Interviewer: How does a binder cover exposed hydrophobic side chains while satisfying the polar groups beside them? That is the problem at this mostly helical site on a DUF4158 domain-containing protein from Alphaproteobacteria.

The target sequence is: MTELIPEEIETLRMVAGQVPRRTGVVQMICLMQLTAFGFCTPEEPPRLTPLGVEQLEASTGTVDFLSRRQS

The starting nanobody is: EVQLVESGGGLVQPGGSLTLSCAASGFTTPILFAAWYRQAPGKKRELVAGVNSGGIAFYMDSVKGRFTISRDNAKNSVYLQMNSLRAEDTAVYYCAAIARNRYGRPERYWGQGTLVTVSS

Co-folded model of the target and the binder:
């Protein structure tokens, strides 16, 4: 799990469609950082990679973490 | 050991210029993304500028036209040229870089910061 800053977490949520898309330099730079981490694809529109989905779930603490505890 | 060390901060008059340097050591692979952040006392850290692996630079509106981010891959260094400095630019400036660690995974590294004070 990578430690992301709040703006990067919001940008992951944006790419996932969980929040409305925003345009701006902050989002663009965050997206480039997330792509460098391997969490987003480089295409337009960007999409989450499988690692990006895992990172988003880990960063937001979604309900899905409960199903992961069944091992 | 991977390190980022900032230098070039100091006291400068409004309208003046400074060049910040970020020396990267211990990196065995290219820097994938580099950025400068700043944090003024009592404020949240904010992004200033970024540069990708292809050398394309991006700037926040508050500094666009006044600041220039660049990188020198041969020296493994990142620079921030700051011109037309204003009192509101006073902050501790941090260099950040995303690069692959020894296991091939991308990781973010932070410098310790360098203080820039713009005051007459």
């Amino acid at each position: 799990m990578t430690e992301l800053i709040p703006e990067e977490i919001e940008t992951l949520r944006m790419v996932a469609g969980q929040v409305p898309r925003r345009t701006g330099v902050v989002q663009m730079i965050c997206l480039m950082q997330l792509t460098a981490f391997g969490f987003c694809t480089p295409e337009e529109p960007p999409r989450l990679t499988p690692l990006g989905v895992e990172q988003l779930e880990a960063s937001t603490g979604t309900v899905d973490f409960l199903s992961r505890r069944q091992s | 050991e991977v390190q980022l060390v900032e230098s070039g901060g100091g006291l400068v008059q409004p309208g003046g210029s400074l060049t910040l340097s970020c020396a990267a050591s211990g990196f065995t692979t290219p820097i994938l993304f580099a950025a400068w952040y700043r944090q003024a006392p009592g404020k949240k850290r904010e992004l200033v500028a970024g540069v990708n692996s292809g050398g394309i630079a991006f700037y926040m509106d508050s500094v666009k036209g006044r600041f220039t981010i660049s990188r020198d891959n041969a020296k493994n260094s990142v620079y921030l040229q700051m011109n037309s400095l204003r009192a509101e630019d006073t902050a501790v400036y941090y260099c950040a870089a995303i690069a692959r660690n020894r296991y091939g995974r991308p990781e973010r590294y932070w410098g310790q910061g360098t203080l820039v004070t713009v005051s007459s």

Numbering is sequential along each chain, not by an antibody scheme. Where do the two meet?

Designer: Every structure and binding effect here is predicted, not measured. The binder's F33 in CDR1, F58 in CDR2 and framework L47 gather around target I29, while binder M60 rests on target V25 and V26. Framework Y37 hydrogen-bonds to target Q33. In CDR3, I98, P106 and R108 meet target F37, and R108 forms a salt bridge with target E8.

Interviewer: What is expected from the first step, the binder substitutions G50->R/Y59->W?

Designer: Binding is likely much impaired. Binder G50 and Y59 only graze target I29 and V25, respectively, and the variant cannot be placed reliably. Arginine may not fit where glycine sits, but neither substitution is isolated.

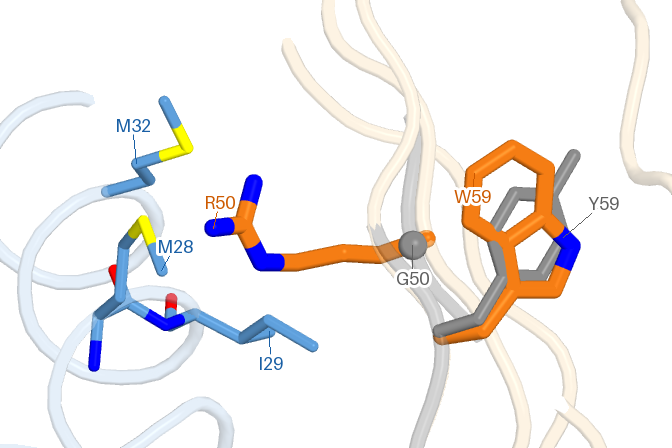
G50->R/Y59->W overlaid on the parent's pose near target M28, I29 and M32, with old side chains gray, new ones orange and target residues blue. The close-ups each come from a single predicted structure, whose polar contacts are dashed; the description keeps to bonds found in a majority of the models.

Interviewer: Does I98->L weaken or strengthen the grip?

Designer: It greatly weakens the predicted grip. Binder I98 lies against target Q33, A36 and F37, and with leucine no dependable arrangement emerges. The two are equal in size, so the position of the branch probably matters.

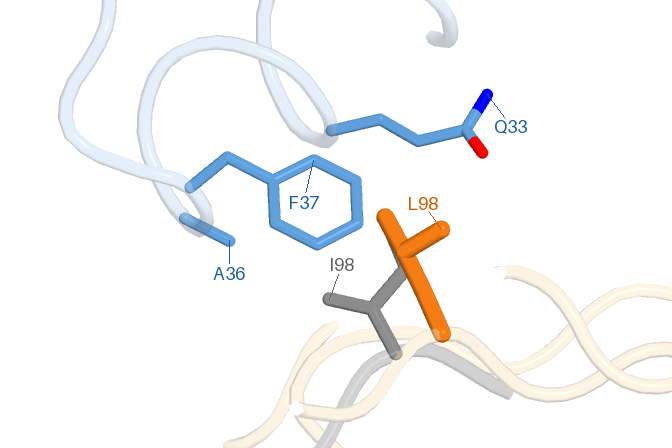
I98->L beside target Q33, A36 and F37.

Interviewer: Does G50->R/F58->W bring stronger binding?

Designer: No, predicted binding falls sharply. Binder F58 covers target M28, I29 and M32, with G50 close to I29. Enlarging both could crowd that helix, though the variant's placement is too uncertain to tell.

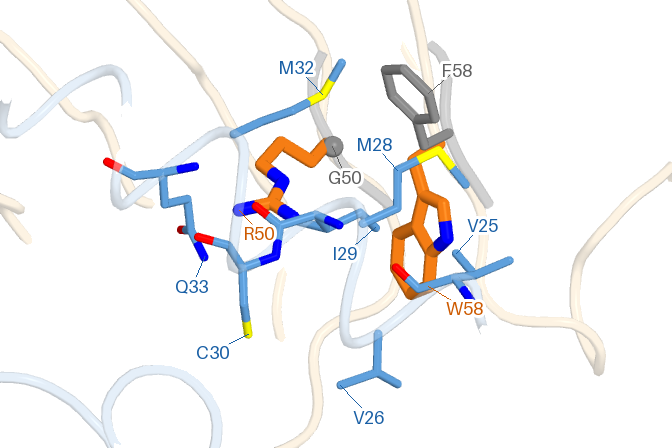
G50->R/F58->W overlaid on the parent's pose near target M28, I29 and M32.

Interviewer: How does F58->D/R108->K bind compared with the parent sequence?

Designer: More weakly, by prediction. It alters both the ring covering target M28, I29 and M32 and the arginine paired with target E8. Without a trustworthy structure, the contacts cannot apportion the loss.

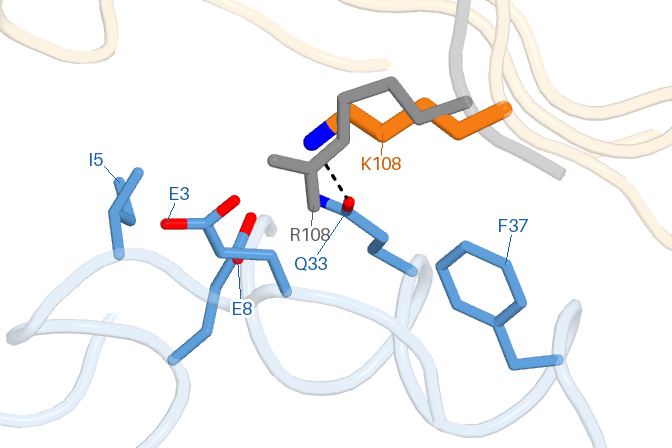
R108->K near target E3, E8, Q33 and F37.

Interviewer: What is the expected outcome of F58->D alone?

Designer: Likely improved binding, and D58 enters the parent sequence. It stays against target M28 and I29 and hydrogen-bonds to the I29 backbone, while binder N52 and I56 take over contact with target M32. The smaller residue may let CDR2 settle differently. This also points to R108->K as the previous step's liability.

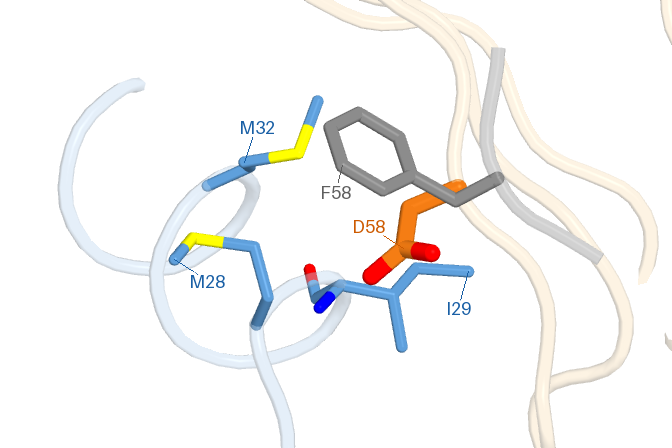
F58->D beside target M28, I29 and M32.

Interviewer: Does N52->L/R108->K loosen or tighten the hold?

Designer: It loosens the modelled hold. Leucine meets target M32 as asparagine does, but binder I56 loses that contact. Lysine keeps target Q33 and F37 while giving up arginine's salt bridge to E8 and hydrogen bond to the E3 backbone, a plausible source of the loss.

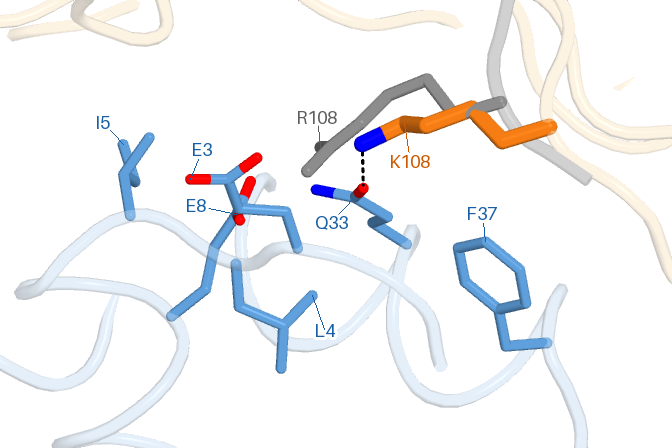
R108->K among target E3, E8, Q33 and F37.

Interviewer: Is binding stronger with I98->Y/R108->Y?

Designer: No, it is predicted to be far weaker, with no reliable placement. Both parent residues touch target F37, where two rings may be too bulky, and tyrosine cannot form a salt bridge with target E8.

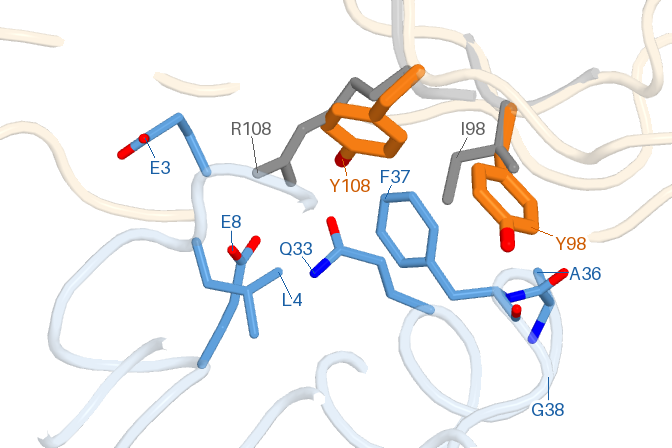
I98->Y/R108->Y overlaid on the parent's pose near target E8, Q33, A36 and F37.

Interviewer: Describe how I56->V/R108->K binds.

Designer: More weakly than the parent sequence, in the predictions. Valine still reaches target M32, and lysine holds target E8 but misses the E3 backbone. Binder D58 also loses its hydrogen bond. Keeping the salt bridge is apparently not enough.

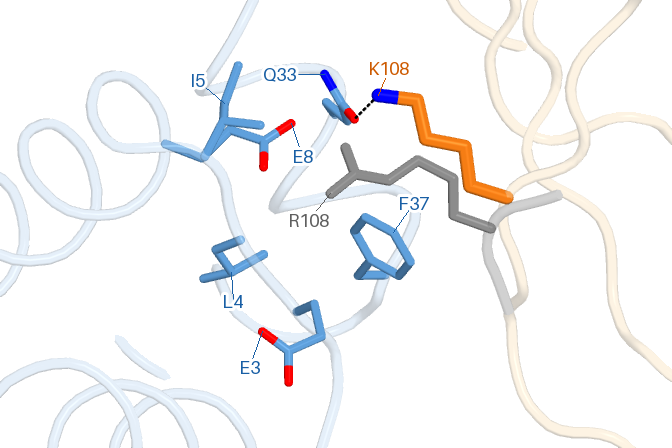
R108->K with target E3, I5, E8, Q33 and F37.

Interviewer: What should we expect of N52->M?

Designer: Likely comparable binding, so the parent sequence stays. Methionine keeps the contact with target M32. Binder D61 and K64 gain target V25, while binder I56 and D58 lose contacts, and these shifts may cancel.

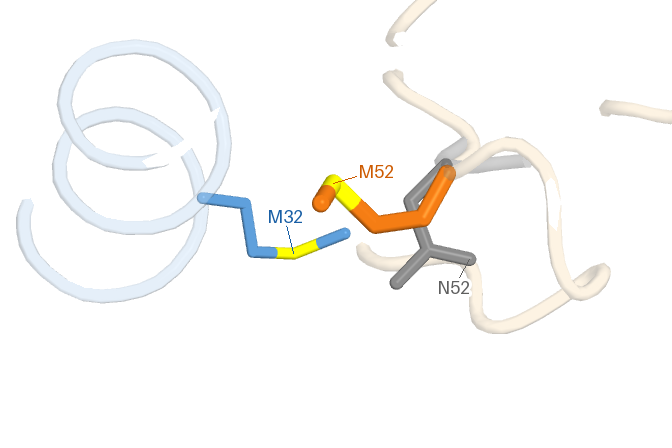
N52->M beside target M32.

Interviewer: Does D58->K/I98->L weaken or strengthen the grip?

Designer: It weakens the computed grip. Lysine touches target I29 but loses M28 and the backbone hydrogen bond. Leucine retains target A36 and F37 but leaves Q33. Either loss could be responsible.

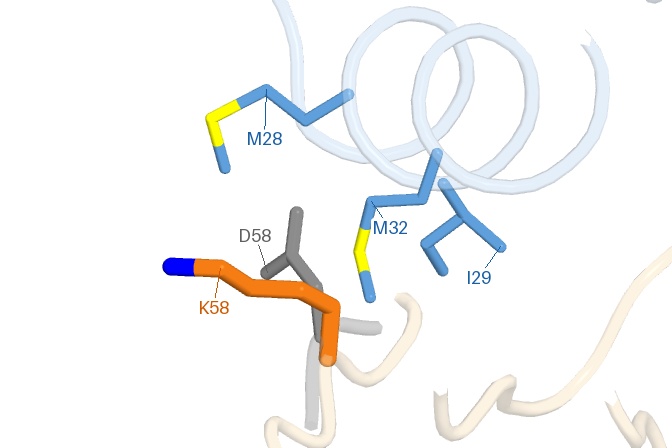
D58->K beside target M28, I29 and M32.

Interviewer: Does F33->W/P106->V make binding stronger?

Designer: No, predicted binding weakens. Tryptophan adds target I29 to the M32, Q33 and A36 contacts of phenylalanine, and valine stays on target F37. However, binder N52 and D58 lose some packing, and binder R108 loses its hydrogen bond to target Q33. The larger ring may gain surface at its neighbours' expense, though valine could contribute.

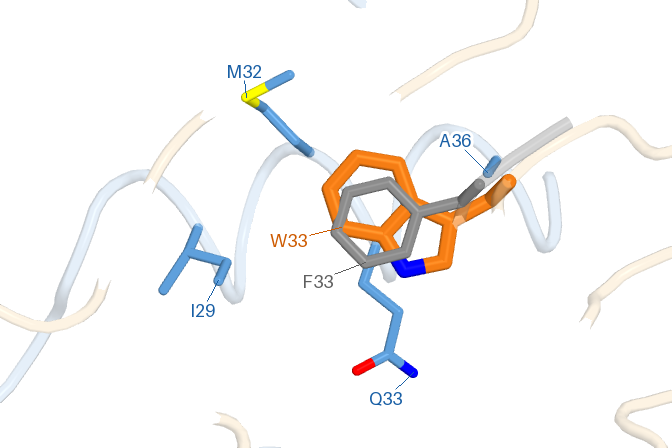
F33->W against target I29, M32, Q33 and A36.

Interviewer: How does I56->T/R108->K compare with the parent sequence?

Designer: It is expected to bind more weakly. The smaller, more polar threonine only brushes target M32, where isoleucine sits firmly. Lysine again misses the target's E3 backbone, and binder D58 loses its hydrogen bond, so both loops may suffer.

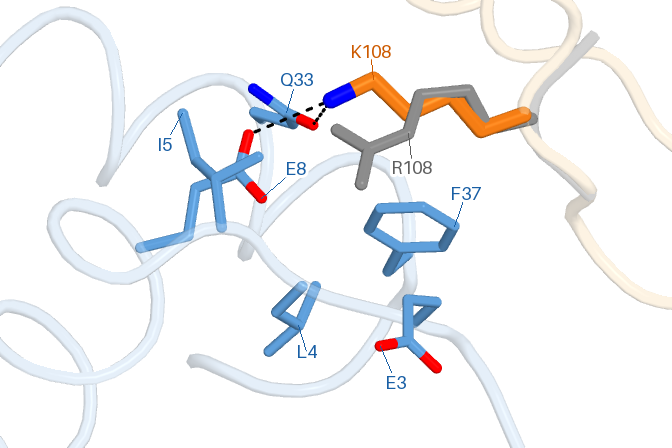
R108->K near target E3, L4, E8, Q33 and F37.

Interviewer: What is the forecast for D58->F/E107->I?

Designer: Likely comparable binding, so neither is kept. Phenylalanine trades the backbone hydrogen bond for contact with target M32, and binder position 107 skims target F37 either way. Given aspartate's earlier advantage, isoleucine may compensate, but the contacts do not show how.

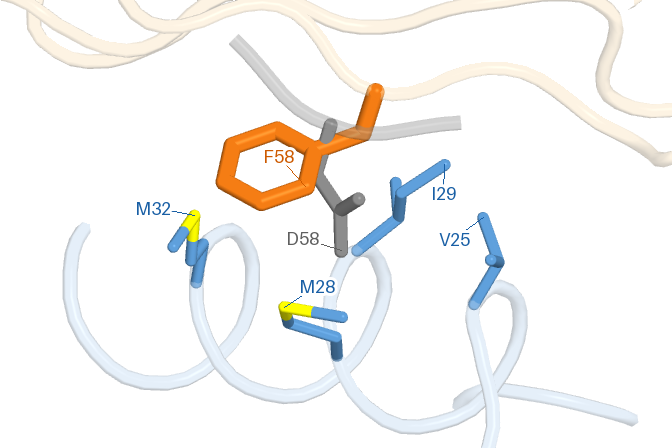
D58->F beside target V25, M28, I29 and M32.

Interviewer: Does R105->H/P106->L tighten or loosen the hold?

Designer: It loosens it, by prediction. Histidine loses arginine's faint contact with target M1, while leucine, like proline, rests on target F37. Binder I56, D58 and M60 each lose a contact, suggesting that a CDR3 change can shift the wider interface.

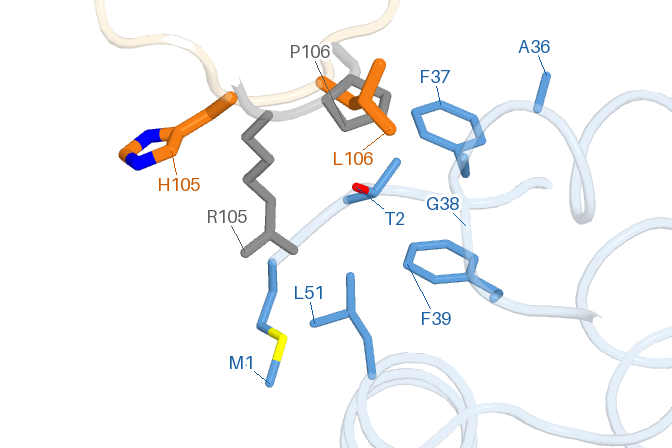
R105->H/P106->L near target M1, A36 and F37.

Interviewer: Does I98->V/P106->K bring stronger binding?

Designer: Yes, stronger binding is predicted, and both join the parent sequence. Valine keeps isoleucine's beta branch and its contacts with target Q33 and F37, though not A36. Lysine lies along target F37 and adds a hydrogen bond to the A36 backbone. Together they apparently outweigh the loss of binder D58's hydrogen bond, but their shares are unknown.

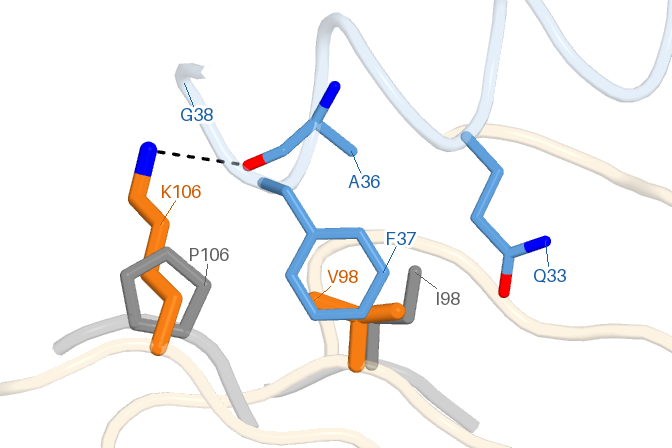
I98->V/P106->K beside target Q33, A36, F37 and G38.

Interviewer: Describe how K106->A/R108->K binds.

Designer: Far more weakly than the parent sequence, as modelled. Both positions still touch target F37, but alanine cannot make the side-chain bond to the target's A36 backbone, and lysine lacks the one to E3. Those missing hydrogen bonds may explain the drop.

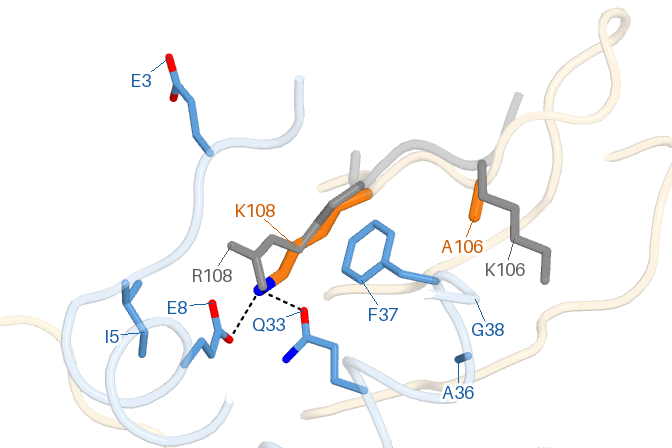
K106->A/R108->K near target E3, E8, A36 and F37.

Interviewer: What is expected from Y59->E/R100->P?

Designer: Likely improved binding, and both are carried forward. Binder position 59 only skims target V25 and I29 before and after, and position 100 has no lasting contact. Elsewhere, binder L32, F33 and M60 gain target A36, I29 and V26, respectively, while binder K106 loses its hydrogen bond. Proline might stiffen CDR3 usefully, but direct contacts do not explain the gain.

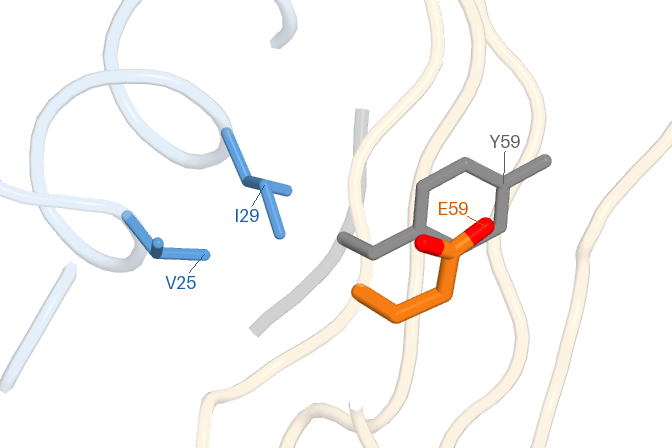
Y59->E near target V25 and I29.

Interviewer: Does G50->Y/V98->Y weaken or strengthen the grip?

Designer: It weakens the predicted grip severely, leaving no credible placement. In the parent sequence, G50 lies just within reach of target I29 and M32, and V98 nestles against target Q33, A36 and F37. One or both spaces are probably too tight for tyrosine.

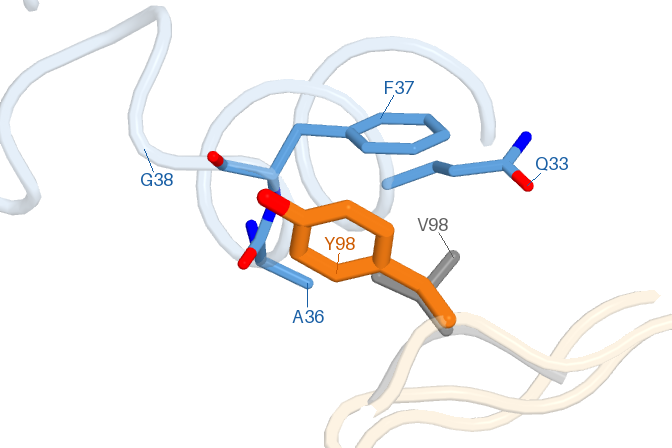
V98->Y overlaid on the parent's pose near target Q33, A36, F37 and G38.

Interviewer: Does R108->K alone give stronger binding?

Designer: No, predicted binding is far weaker. Lysine preserves the salt bridge to target E8, the hydrogen bond to Q33 and contact with F37, but loses the E3 backbone bond and the packing against Q33. Arginine's flat, branched guanidinium group can probably serve more partners at once than a single ammonium group can.

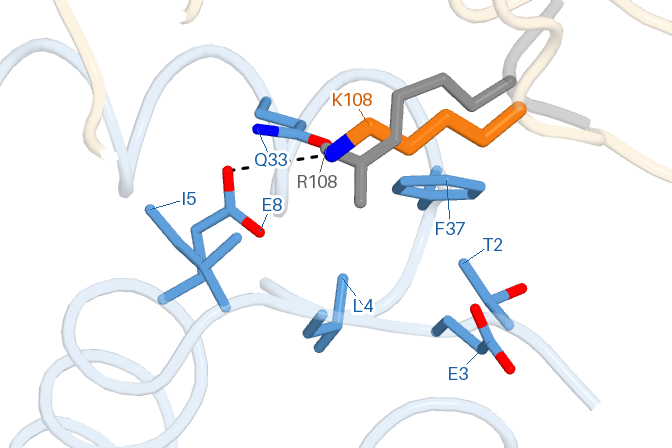
R108->K amid target E3, E8, Q33 and F37.

Interviewer: Which design is best overall?

Designer: The one carrying F58->D/Y59->E/I98->V/R100->P/P106->K. It is predicted to bind far better than the start, with a confidently modelled interface.

Its sequence is: EVQLVESGGGLVQPGGSLTLSCAASGFTTPILFAAWYRQAPGKKRELVAGVNSGGIADEMDSVKGRFTISRDNAKNSVYLQMNSLRAEDTAVYYCAAVAPNRYGRKERYWGQGTLVTVSS

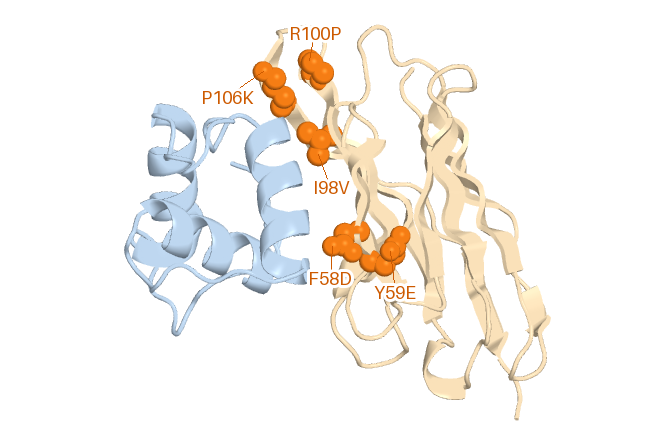
The whole final complex, with the target pale blue, the binder pale orange and side chains that differ from the start as orange spheres.

Interviewer: What does this target want from a binder?

Designer: The predictions favor arginine at binder position 108, linking target E3, E8, Q33 and F37, with binder Y37 also hydrogen-bonding to E8 and Q33. Around target F37, they favor a compact, beta-branched residue at 98 paired with lysine at 106. Binder L32, F33, L47, N52, I56 and M60 provide mostly hydrophobic cover for target V26, I29, M32 and A36. Aspartate beats phenylalanine at binder 58 as a lone change, and glutamate at 59 with proline at 100 helps as a pair, apparently indirectly.

The predictions argue against lysine at 108 and leucine at 98, however conservative they look. Bulky residues at 50 and tyrosine at 98 also seem best avoided, though they appear only alongside other substitutions.